# Substitutions in an antibody Fv against PqqD

The starting design was an antibody Fv modelled against coenzyme PQQ synthesis protein D (PqqD) from Lactobacillaceae. Binding was never measured: all structures and outcomes here were computed predictions.

Target: MKRRKKNKQADLITDAELKIMVYKKNPEAHYTVKEGIVTIEKDEDHPIQNFFRKLHFKIPAKSYLELDQYGSFVFLAIDGHTSVYQIGQRLAEQFSEADEYRYSRLIMYLNQIANVNHLVERVK

Starting design: VH: EVQLVQSGAEVKKPGESLKISCKGSGYNSRFLWVGWVRQMPGKGLEWMGDINLDSGKTYYSEKFKVQVTISADKSISTAYLQWSSLKASDTAMYYCARQSVRIPGTLEYWGQGTLVTVSS VL: DIVMTQTPLSLSVTPGQPASISCRSSQSLSELFNFRWLHWYLQKPGQSPQLLIYEVSNLVEGVPDRFSGSGSGTDFTLKISRVEAEDVGVYYCMQAWGSSYTFGQGTKVEIK

In silico complex, binder last:
């Protein structure tokens, strides 16, 4: 073995991997964009039950997750062919305070929206 | 279990060089950020900088970036802090600390400290 | 570098009484990616520092629930509802928002 699968460590991504890591949006993710801010719309529990609850009131049966301006920028940049490394560079160009020197924050965010919120998925 | 073991106490004279070490053990030590923290006698903690043990990439506090060099040898899971010319004002306790894998930016694991004394 | 300013620098507390420590940053610590980049450490006498609270308000496992953290923007607070002898030490806030991390000056908590 020349290059061992050391990058198999679950929560760590190498610099080389950052340059080839690509995500795509889950086509079933529902969101709206207003002035560059993404709001994720998620139906509560079962579709039938949530449908009837939505008819009763304006908000209650639907859950909303508003991404901040940095998360919104990243989410909108996810297109199935732009690497995480490139996304981090673009983020820093747009928002100097969001420079991802270590990429740790960006990777944590991507894991959250991929594996917990199911909004995106990693493309090989 | 993650552990950070630092090299022993040092007594030096001004103008001498010094390199102290922080060796990690445990599963993920090779791919984590290891930082150095200074504590002058009777004073608070000062973050000096850190290094990625895999890539060798470093970040420094502005205060320390021309005063010290942070390096690593990933083959032995060891980070280093070194001075080319010590000053009496470098007398302090030096801790290494490793970031959490789950919560980036937190210093979850700490070494026992290395006391450096610089005096004539 | 972001300056973190703690007040008070020293507390002498009667056992069982509350304690409150303030931490102020020189610039707002935005919730980048909806995460909070302010943490608290405790250094007990003669020991290395240890992480106490992460992301403003989350207690590290094993930390008693008499500890709490709050705040946003530039102003953050750590509270101990009833100080006990084991709580003696120096408390530090730390920002991990920027490329360089920064500790506050520390707040020494003693029992009187």
């Amino acid at each position: 073995m020349k290059r061992r699968k050391k990058n198999k460590q679950a929560d760590l991504i190498t610099d080389a991997e950052l340059k080839i890591m690509v995500y795509k949006k889950n086509p079933e993710a529902h969101y709206t964009v207003k002035e560059g801010i993404v709001t994720i719309e998620k139906d509560e529990d079962h579709p039938i039950q949530n449908f009837f609850r939505k008819l009763h009131f304006k908000i209650p049966a639907k859950s909303y997750l508003e991404l901040d301006q940095y998360g919104s920028f990243v989410f909108l940049a996810i297109d199935g062919h732009t690497s995480v490394y490139q996304i981090g560079q673009r983020l820093a160009e747009q928002f100097s305070e969001a420079d991802e020197y270590r990429y740790s924050r960006l990777i944590m965010y991507l894991n959250q929206i991929a594996n917990v919120n199911h909004l995106v998925e990693r493309v090989k | 279990e993650v552990q950070l073991v630092q090299s022993g106490a040092e007594v030096k004279k001004p103008g001498e060089s010094l390199k102290i070490s922080c060796k990690g053990s445990g599963y993920n030590s090779r791919f984590l950020w290891v930082g150095w923290v200074r504590q002058m006698p009777g004073k608070g903690l000062e973050w000096m900088g850190d290094i990625n043990l895999d890539s060798g990439k470093t970040y420094y506090s502005e205060k320390f970036k021309v005063q010290v060099t942070i390096s690593a040898d990933k083959s032995i899971s060891t980070a280093y802090l070194q001075w080319s010319s010590l000053k009496a004002s470098d007398t302090a306790m030096y801790y290494c600390a490793r970031q959490s894998v789950r919560i980036p930016g937190t210093l979850e694991y700490w070494g026992q400290g290395t006391l450096v004394t610089v005096s004539s | 570098d972001i300056v973190m300013t703690q007040t008070p620098l020293s507390l002498s507390v009667t056992p069982g009484q509350p304690a409150s420590i303030s931490c102020r940053s020189s610039q707002s610590l935005s919730e980048l990616f909806n995460f909070r980049w302010l943490h608290w450490y405790l250094q007990k006498p003669g020991q290395s520092p240890q992480l106490l609270i992460y992301e403003v308000s989350n207690l590290v496992e094993g930390v008693p629930d008499r500890f709490s953290g709050s705040g946003s923007g530039t102003d953050f607070t750590l509270k101990i509802s009833r100080v006990e002898a084991e709580d003696v030490g120096v408390y530090y806030c730390m920002q991990a928002w920027g490329s360089s991390y920064t500790f506050g000056q520390g707040t020494k908590v003693e029992i009187k």

Binder residues carry H: (heavy chain) or L: (light chain), and target residues have no prefix. Numbering is sequential along each chain.

In CDR-L1, L:F33 sat in a largely hydrophobic pocket lined by Y70, G71, V74, L91, R105, L106 and Y109, with its backbone hydrogen-bonded to D68. Nearby, the target's R102 formed a salt bridge with H:D50 and lay against H:W33, H:Y59 and L:Y101. CDR-H3 touched D11, S104 and M108.

## Trial 1: F to L at position L:33

With F to L at position L:33, the modelled interface deteriorated sharply, and the binder could not be placed reliably. Leucine is hydrophobic, but probably could not fill the pocket as the broad, flat ring had.

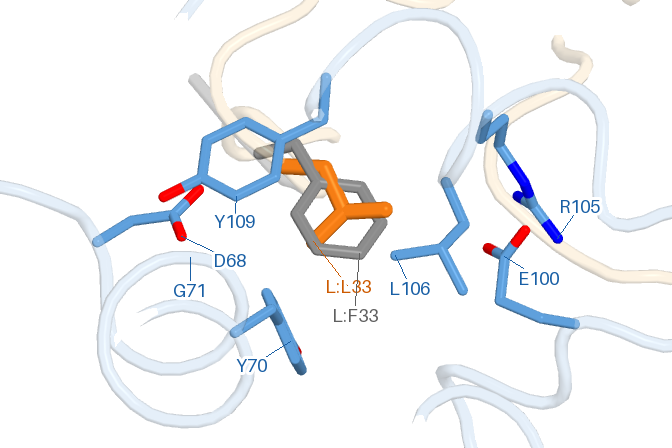
F (gray) to L (orange) at position L:33, with target residues Y70, L106 and Y109 in blue. In every panel, a dashed line is a polar contact in that particular model; the text counts only contacts that most of the models share.

## Trial 2: L to Q at position L:32, F to Y at position L:33

Combining L to Q at position L:32 with F to Y at position L:33 ranked lower. No dependable pose emerged. Glutamine replaced a leucine that had touched Y70, A98 and R105, while tyrosine added a hydroxyl to the pocket ring. Burying either polar group may have been costly.

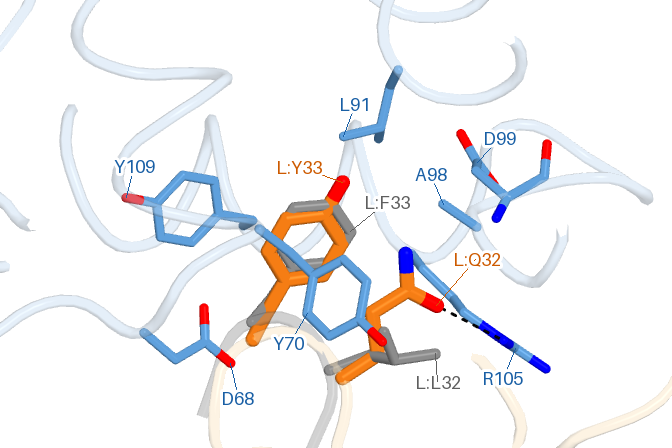
L to Q at position L:32 and F to Y at position L:33, with Y70, A98 and R105.

## Trial 3: F to L at position H:31, G to F at position L:98

The design carrying F to L at position H:31 and G to F at position L:98 ranked lower. Its placement was uncertain. H:F31 had lacked a stable contact and L:G98 had only grazed R102, so lost contacts did not explain the decline.

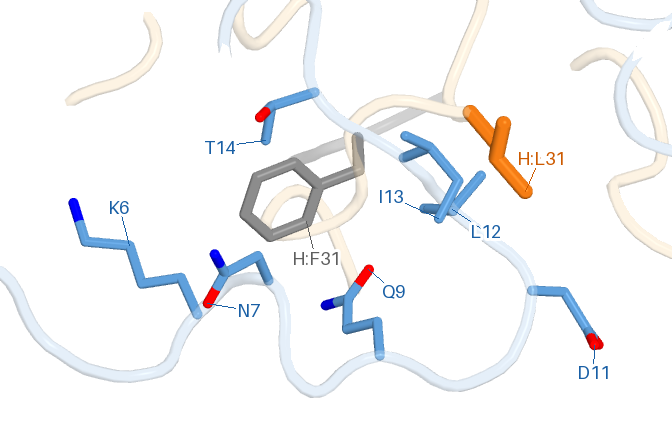
F to L at position H:31, overlaid on the earlier pose, with D11, L12 and I13.

## Trial 4: V to I at position H:101, Y to Q at position L:101

Together, V to I at position H:101 and Y to Q at position L:101 ranked far lower. The prediction gave no trustworthy arrangement. Removing the aromatic face against R102 was a plausible cause, although extra bulk where H:V101 had met D11 could also have mattered.

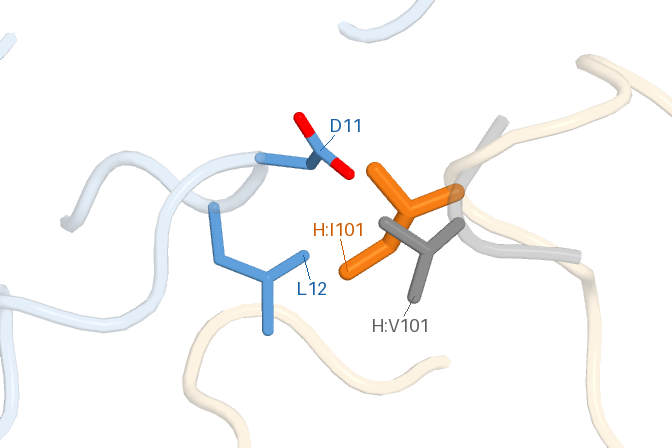
V to I at position H:101, overlaid on the earlier pose, with D11 and L12.

## Trial 5: K to I at position H:57, F to I at position L:33

After K to I at position H:57 and F to I at position L:33, the modelled interface deteriorated greatly, leaving the pose unresolved. H:K57 had only brushed the target's Y101. Given trial 1, losing the pocket ring was the likelier cause.

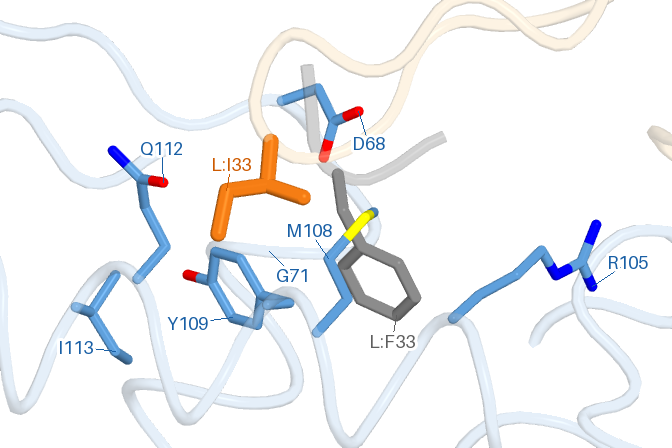
F to I at position L:33, overlaid on the earlier pose, with G71, R105 and Y109.

## Trial 6: R to Q at position H:102

R to Q at position H:102 improved the modelled interface. The CDR-H3 arginine had held no lasting contact, whereas glutamine rested against K6 and N7 and hydrogen-bonded to the N7 backbone. Elsewhere, L:F35 reached M1 and L:E55 gained a salt bridge with R4. A neutral amide probably suited the target's strongly basic N-terminus better than another positive charge. This became the working design.

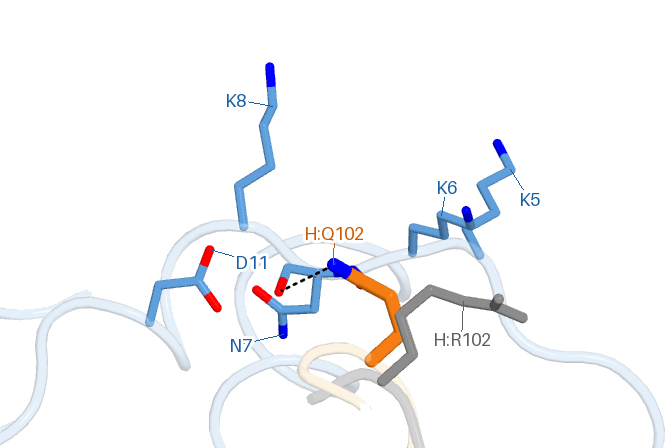
R to Q at position H:102, with K5, K6 and N7.

## Trial 7: N to M at position L:34, W to Q at position L:97

Pairing N to M at position L:34 with W to Q at position L:97 ranked far lower, and no reliable pose remained. L:N34 had hydrogen-bonded to the backbone of E66 and D68, a role methionine's side chain cannot fill. L:W97 had lain against E97, its backbone bonded to R105. Either substitution could have been responsible.

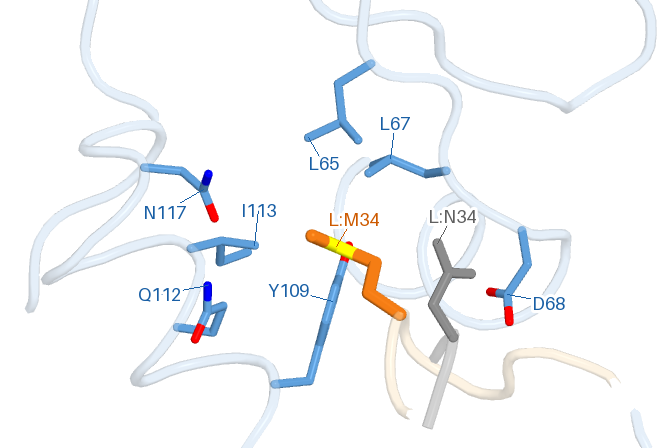
N to M at position L:34, with L67, D68 and Y109.

## Trial 8: D to V at position H:54, Q to E at position H:102

The modelled interface deteriorated severely with D to V at position H:54 and Q to E at position H:102. Position H:54 gave up only a marginal contact with T14. Glutamate still touched K6 but lost N7, perhaps because it cannot donate a hydrogen bond as glutamine can. Light-chain contacts with the target's M1, A98 and Y101 also disappeared. Neither substitution was tested alone.

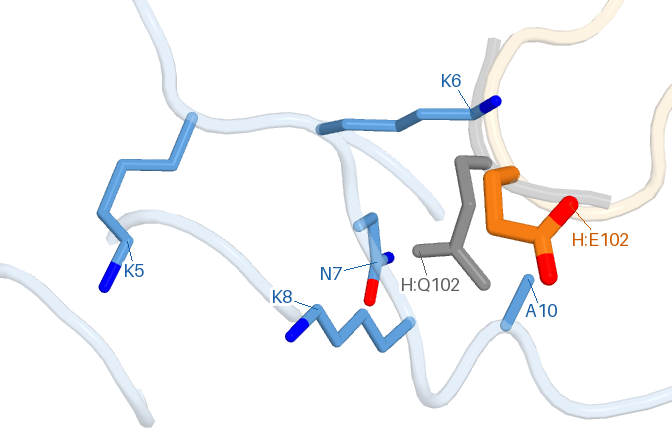
Q to E at position H:102, with K6, N7 and K8.

## Trial 9: F to L at position H:31, G to R at position L:98

F to L at position H:31, this time with G to R at position L:98, ranked higher. The pose shifted: H:L31 met S104 and I107, and L:R98 in CDR-L3 formed a salt bridge with E100. These gains apparently outweighed the lost contacts of H:Y59 with R102, L:F35 with M1 and L:E55 with R4.

The contrast with trial 3 suggested that arginine suited this acidic stretch better than phenylalanine, though position H:102 also differed between those designs. Both substitutions joined the working design.

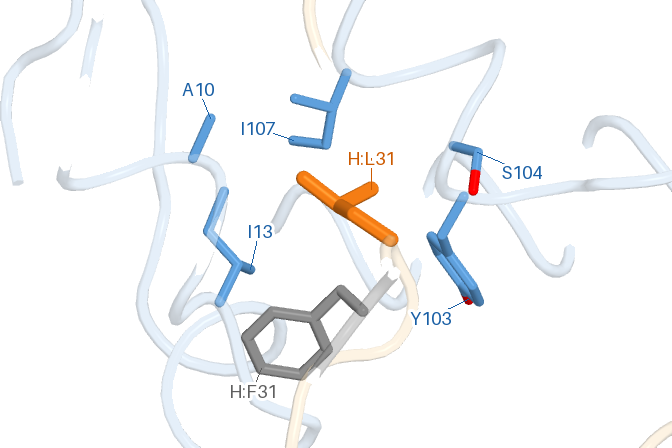
F to L at position H:31, with the old binder overlaid on the new pose, beside S104 and I107.

## Trial 10: W to P at position H:33

The variant with W to P at position H:33 ranked lower. The CDR-H1 tryptophan had leaned on the target's Y101, while proline touched R102 instead. New contacts from H:S29 to D11 and L:R98 to S96 evidently did not compensate. The lost ring or proline's backbone constraint may have been the cost.

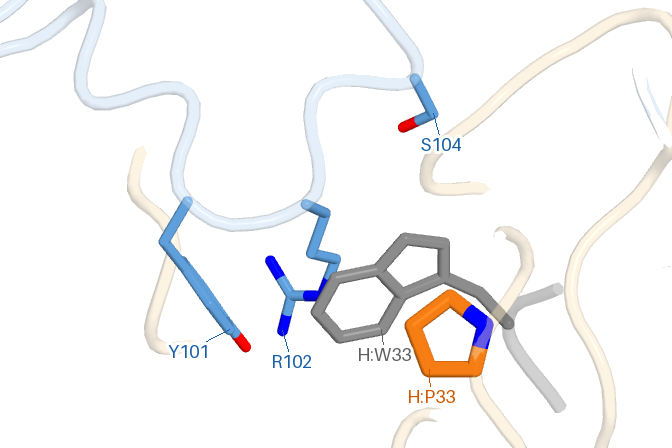
W to P at position H:33, with the target's Y101, R102 and S104.

## Trial 11: W to P at position H:33, F to L at position L:33

When W to P at position H:33 accompanied F to L at position L:33, the modelled interface deteriorated steeply. The binder had no well-defined position. Each substitution had already ranked lower alone, and together they removed rings from both the target's Y101 and its pocket.

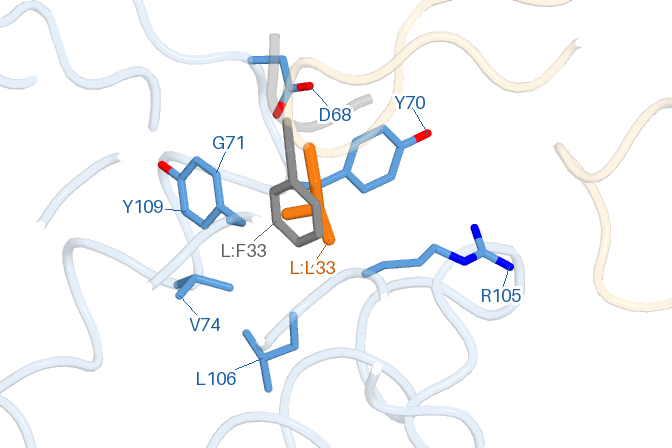
F to L at position L:33, with Y70, V74 and Y109.

## Trial 12: L to I at position L:32, F to S at position L:35

With L to I at position L:32 and F to S at position L:35, the modelled interface improved. L:L32 had by then touched only Y70, whereas isoleucine also reached E97 and R105. Serine traded the phenylalanine's packing against M108, Y109 and Q112 for a hydrogen bond to R4. Either isoleucine's different branching or a small polar partner for the N-terminus could have helped. Both were carried forward.

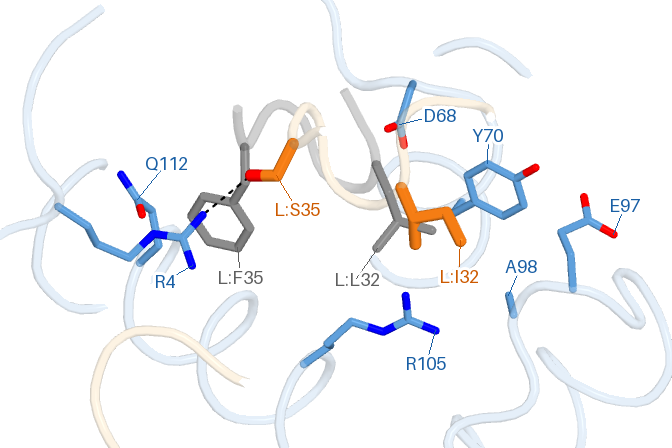
L to I at position L:32 and F to S at position L:35, with R4, Y70, E97 and R105.

## Trial 13: S to V at position L:30, F to L at position L:33

S to V at position L:30 plus F to L at position L:33 ranked far lower. No convincing pose was found. Valine lacked the hydroxyl with which L:S30 had bonded to Y70, but trial 1 suggested that the leucine alone could account for the fall.

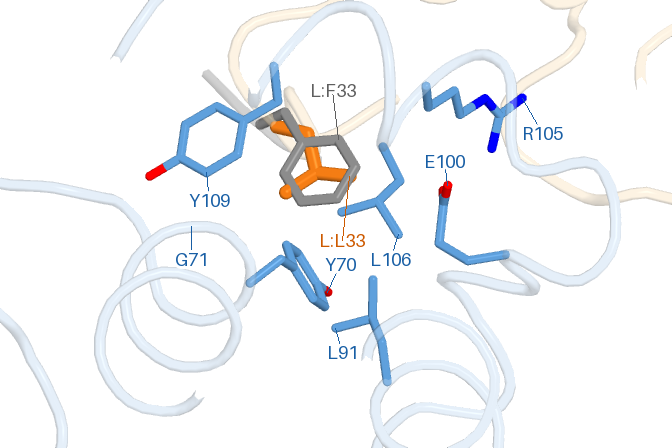
F to L at position L:33, with Y70, L91 and L106.

## Trial 14: S to I at position L:99

A large deterioration of the modelled interface followed S to I at position L:99. Serine had hydrogen-bonded to the D99 backbone and, through its own backbone, to R102. Isoleucine merely rested against R102, and H:K57 lost contact with the target's Y101. This close approach to the target loop seemed to need a small, polar residue.

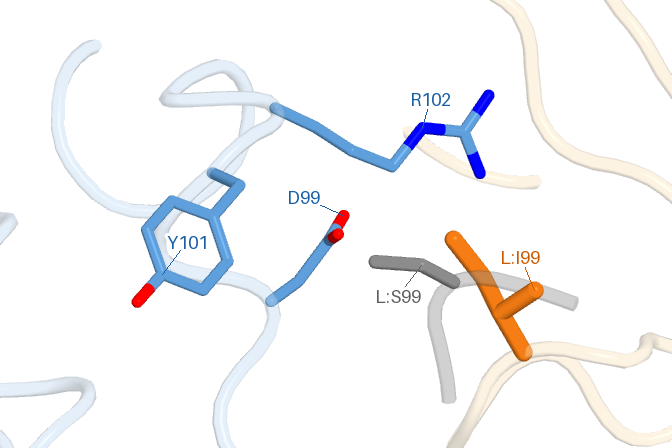
S to I at position L:99, with the target's D99, Y101 and R102.

## Trial 15: R to T at position H:30

R to T at position H:30 left the ranking essentially unchanged. Arginine had touched L12 and threonine touched neighbouring I13, apparently an even exchange. The working design kept arginine.

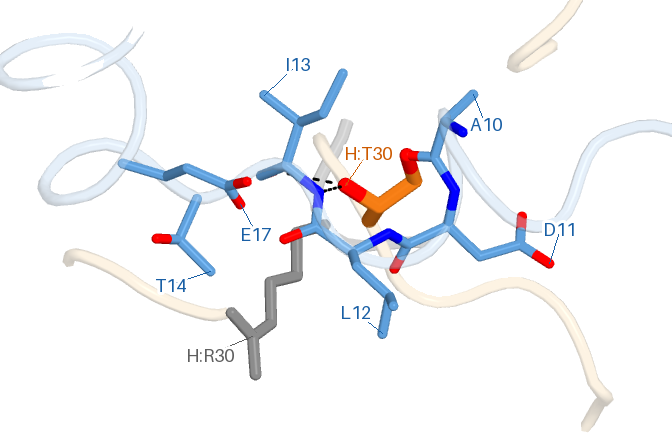
R to T at position H:30, with L12 and I13.

## The final design

The best design came from trial 12 and ranked far higher than the start, with a confidently predicted interface. It carried H:L31, H:Q102, L:I32, L:S35 and L:R98.

Final design: VH: EVQLVQSGAEVKKPGESLKISCKGSGYNSRLLWVGWVRQMPGKGLEWMGDINLDSGKTYYSEKFKVQVTISADKSISTAYLQWSSLKASDTAMYYCARQSVQIPGTLEYWGQGTLVTVSS VL: DIVMTQTPLSLSVTPGQPASISCRSSQSLSEIFNSRWLHWYLQKPGQSPQLLIYEVSNLVEGVPDRFSGSGSGTDFTLKISRVEAEDVGVYYCMQAWRSSYTFGQGTKVEIK

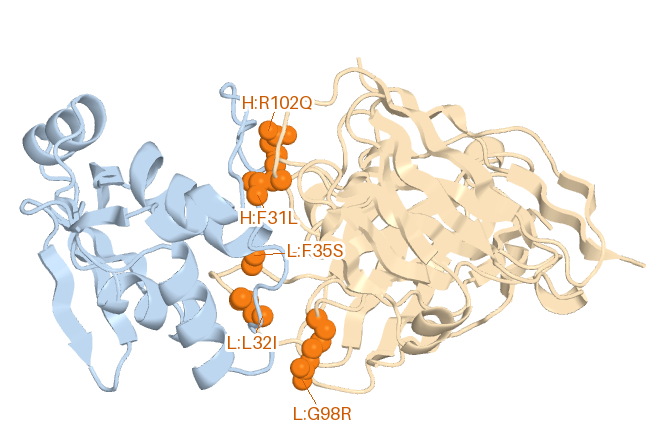
The final complex, with the target pale blue, the binder pale orange and side chains changed from the start as orange spheres.

## What this target wants from a binder

The predictions favored phenylalanine at L:33 in the pocket between Y70 and Y109, flanked by hydrogen bonds from L:S30 and L:N34. Around the target's Y101 and R102, they favored tryptophan at H:33 and a small polar serine at L:99. Aromatic L:Y101 and L:W97 were changed only in pairs, and the H:D50 salt bridge was retained but never tested.

Beside the basic N-terminus, neutral glutamine at H:102 was preferred to arginine. The other gains came as pairs: hydrophobic H:L31 with positive L:R98 near the acidic loop, and branched L:I32 with small, polar L:S35.

The predictions argued against aliphatic replacements for the pocket ring, proline at H:33, and hydrophobic side chains in place of those that hydrogen-bonded to the target's backbone.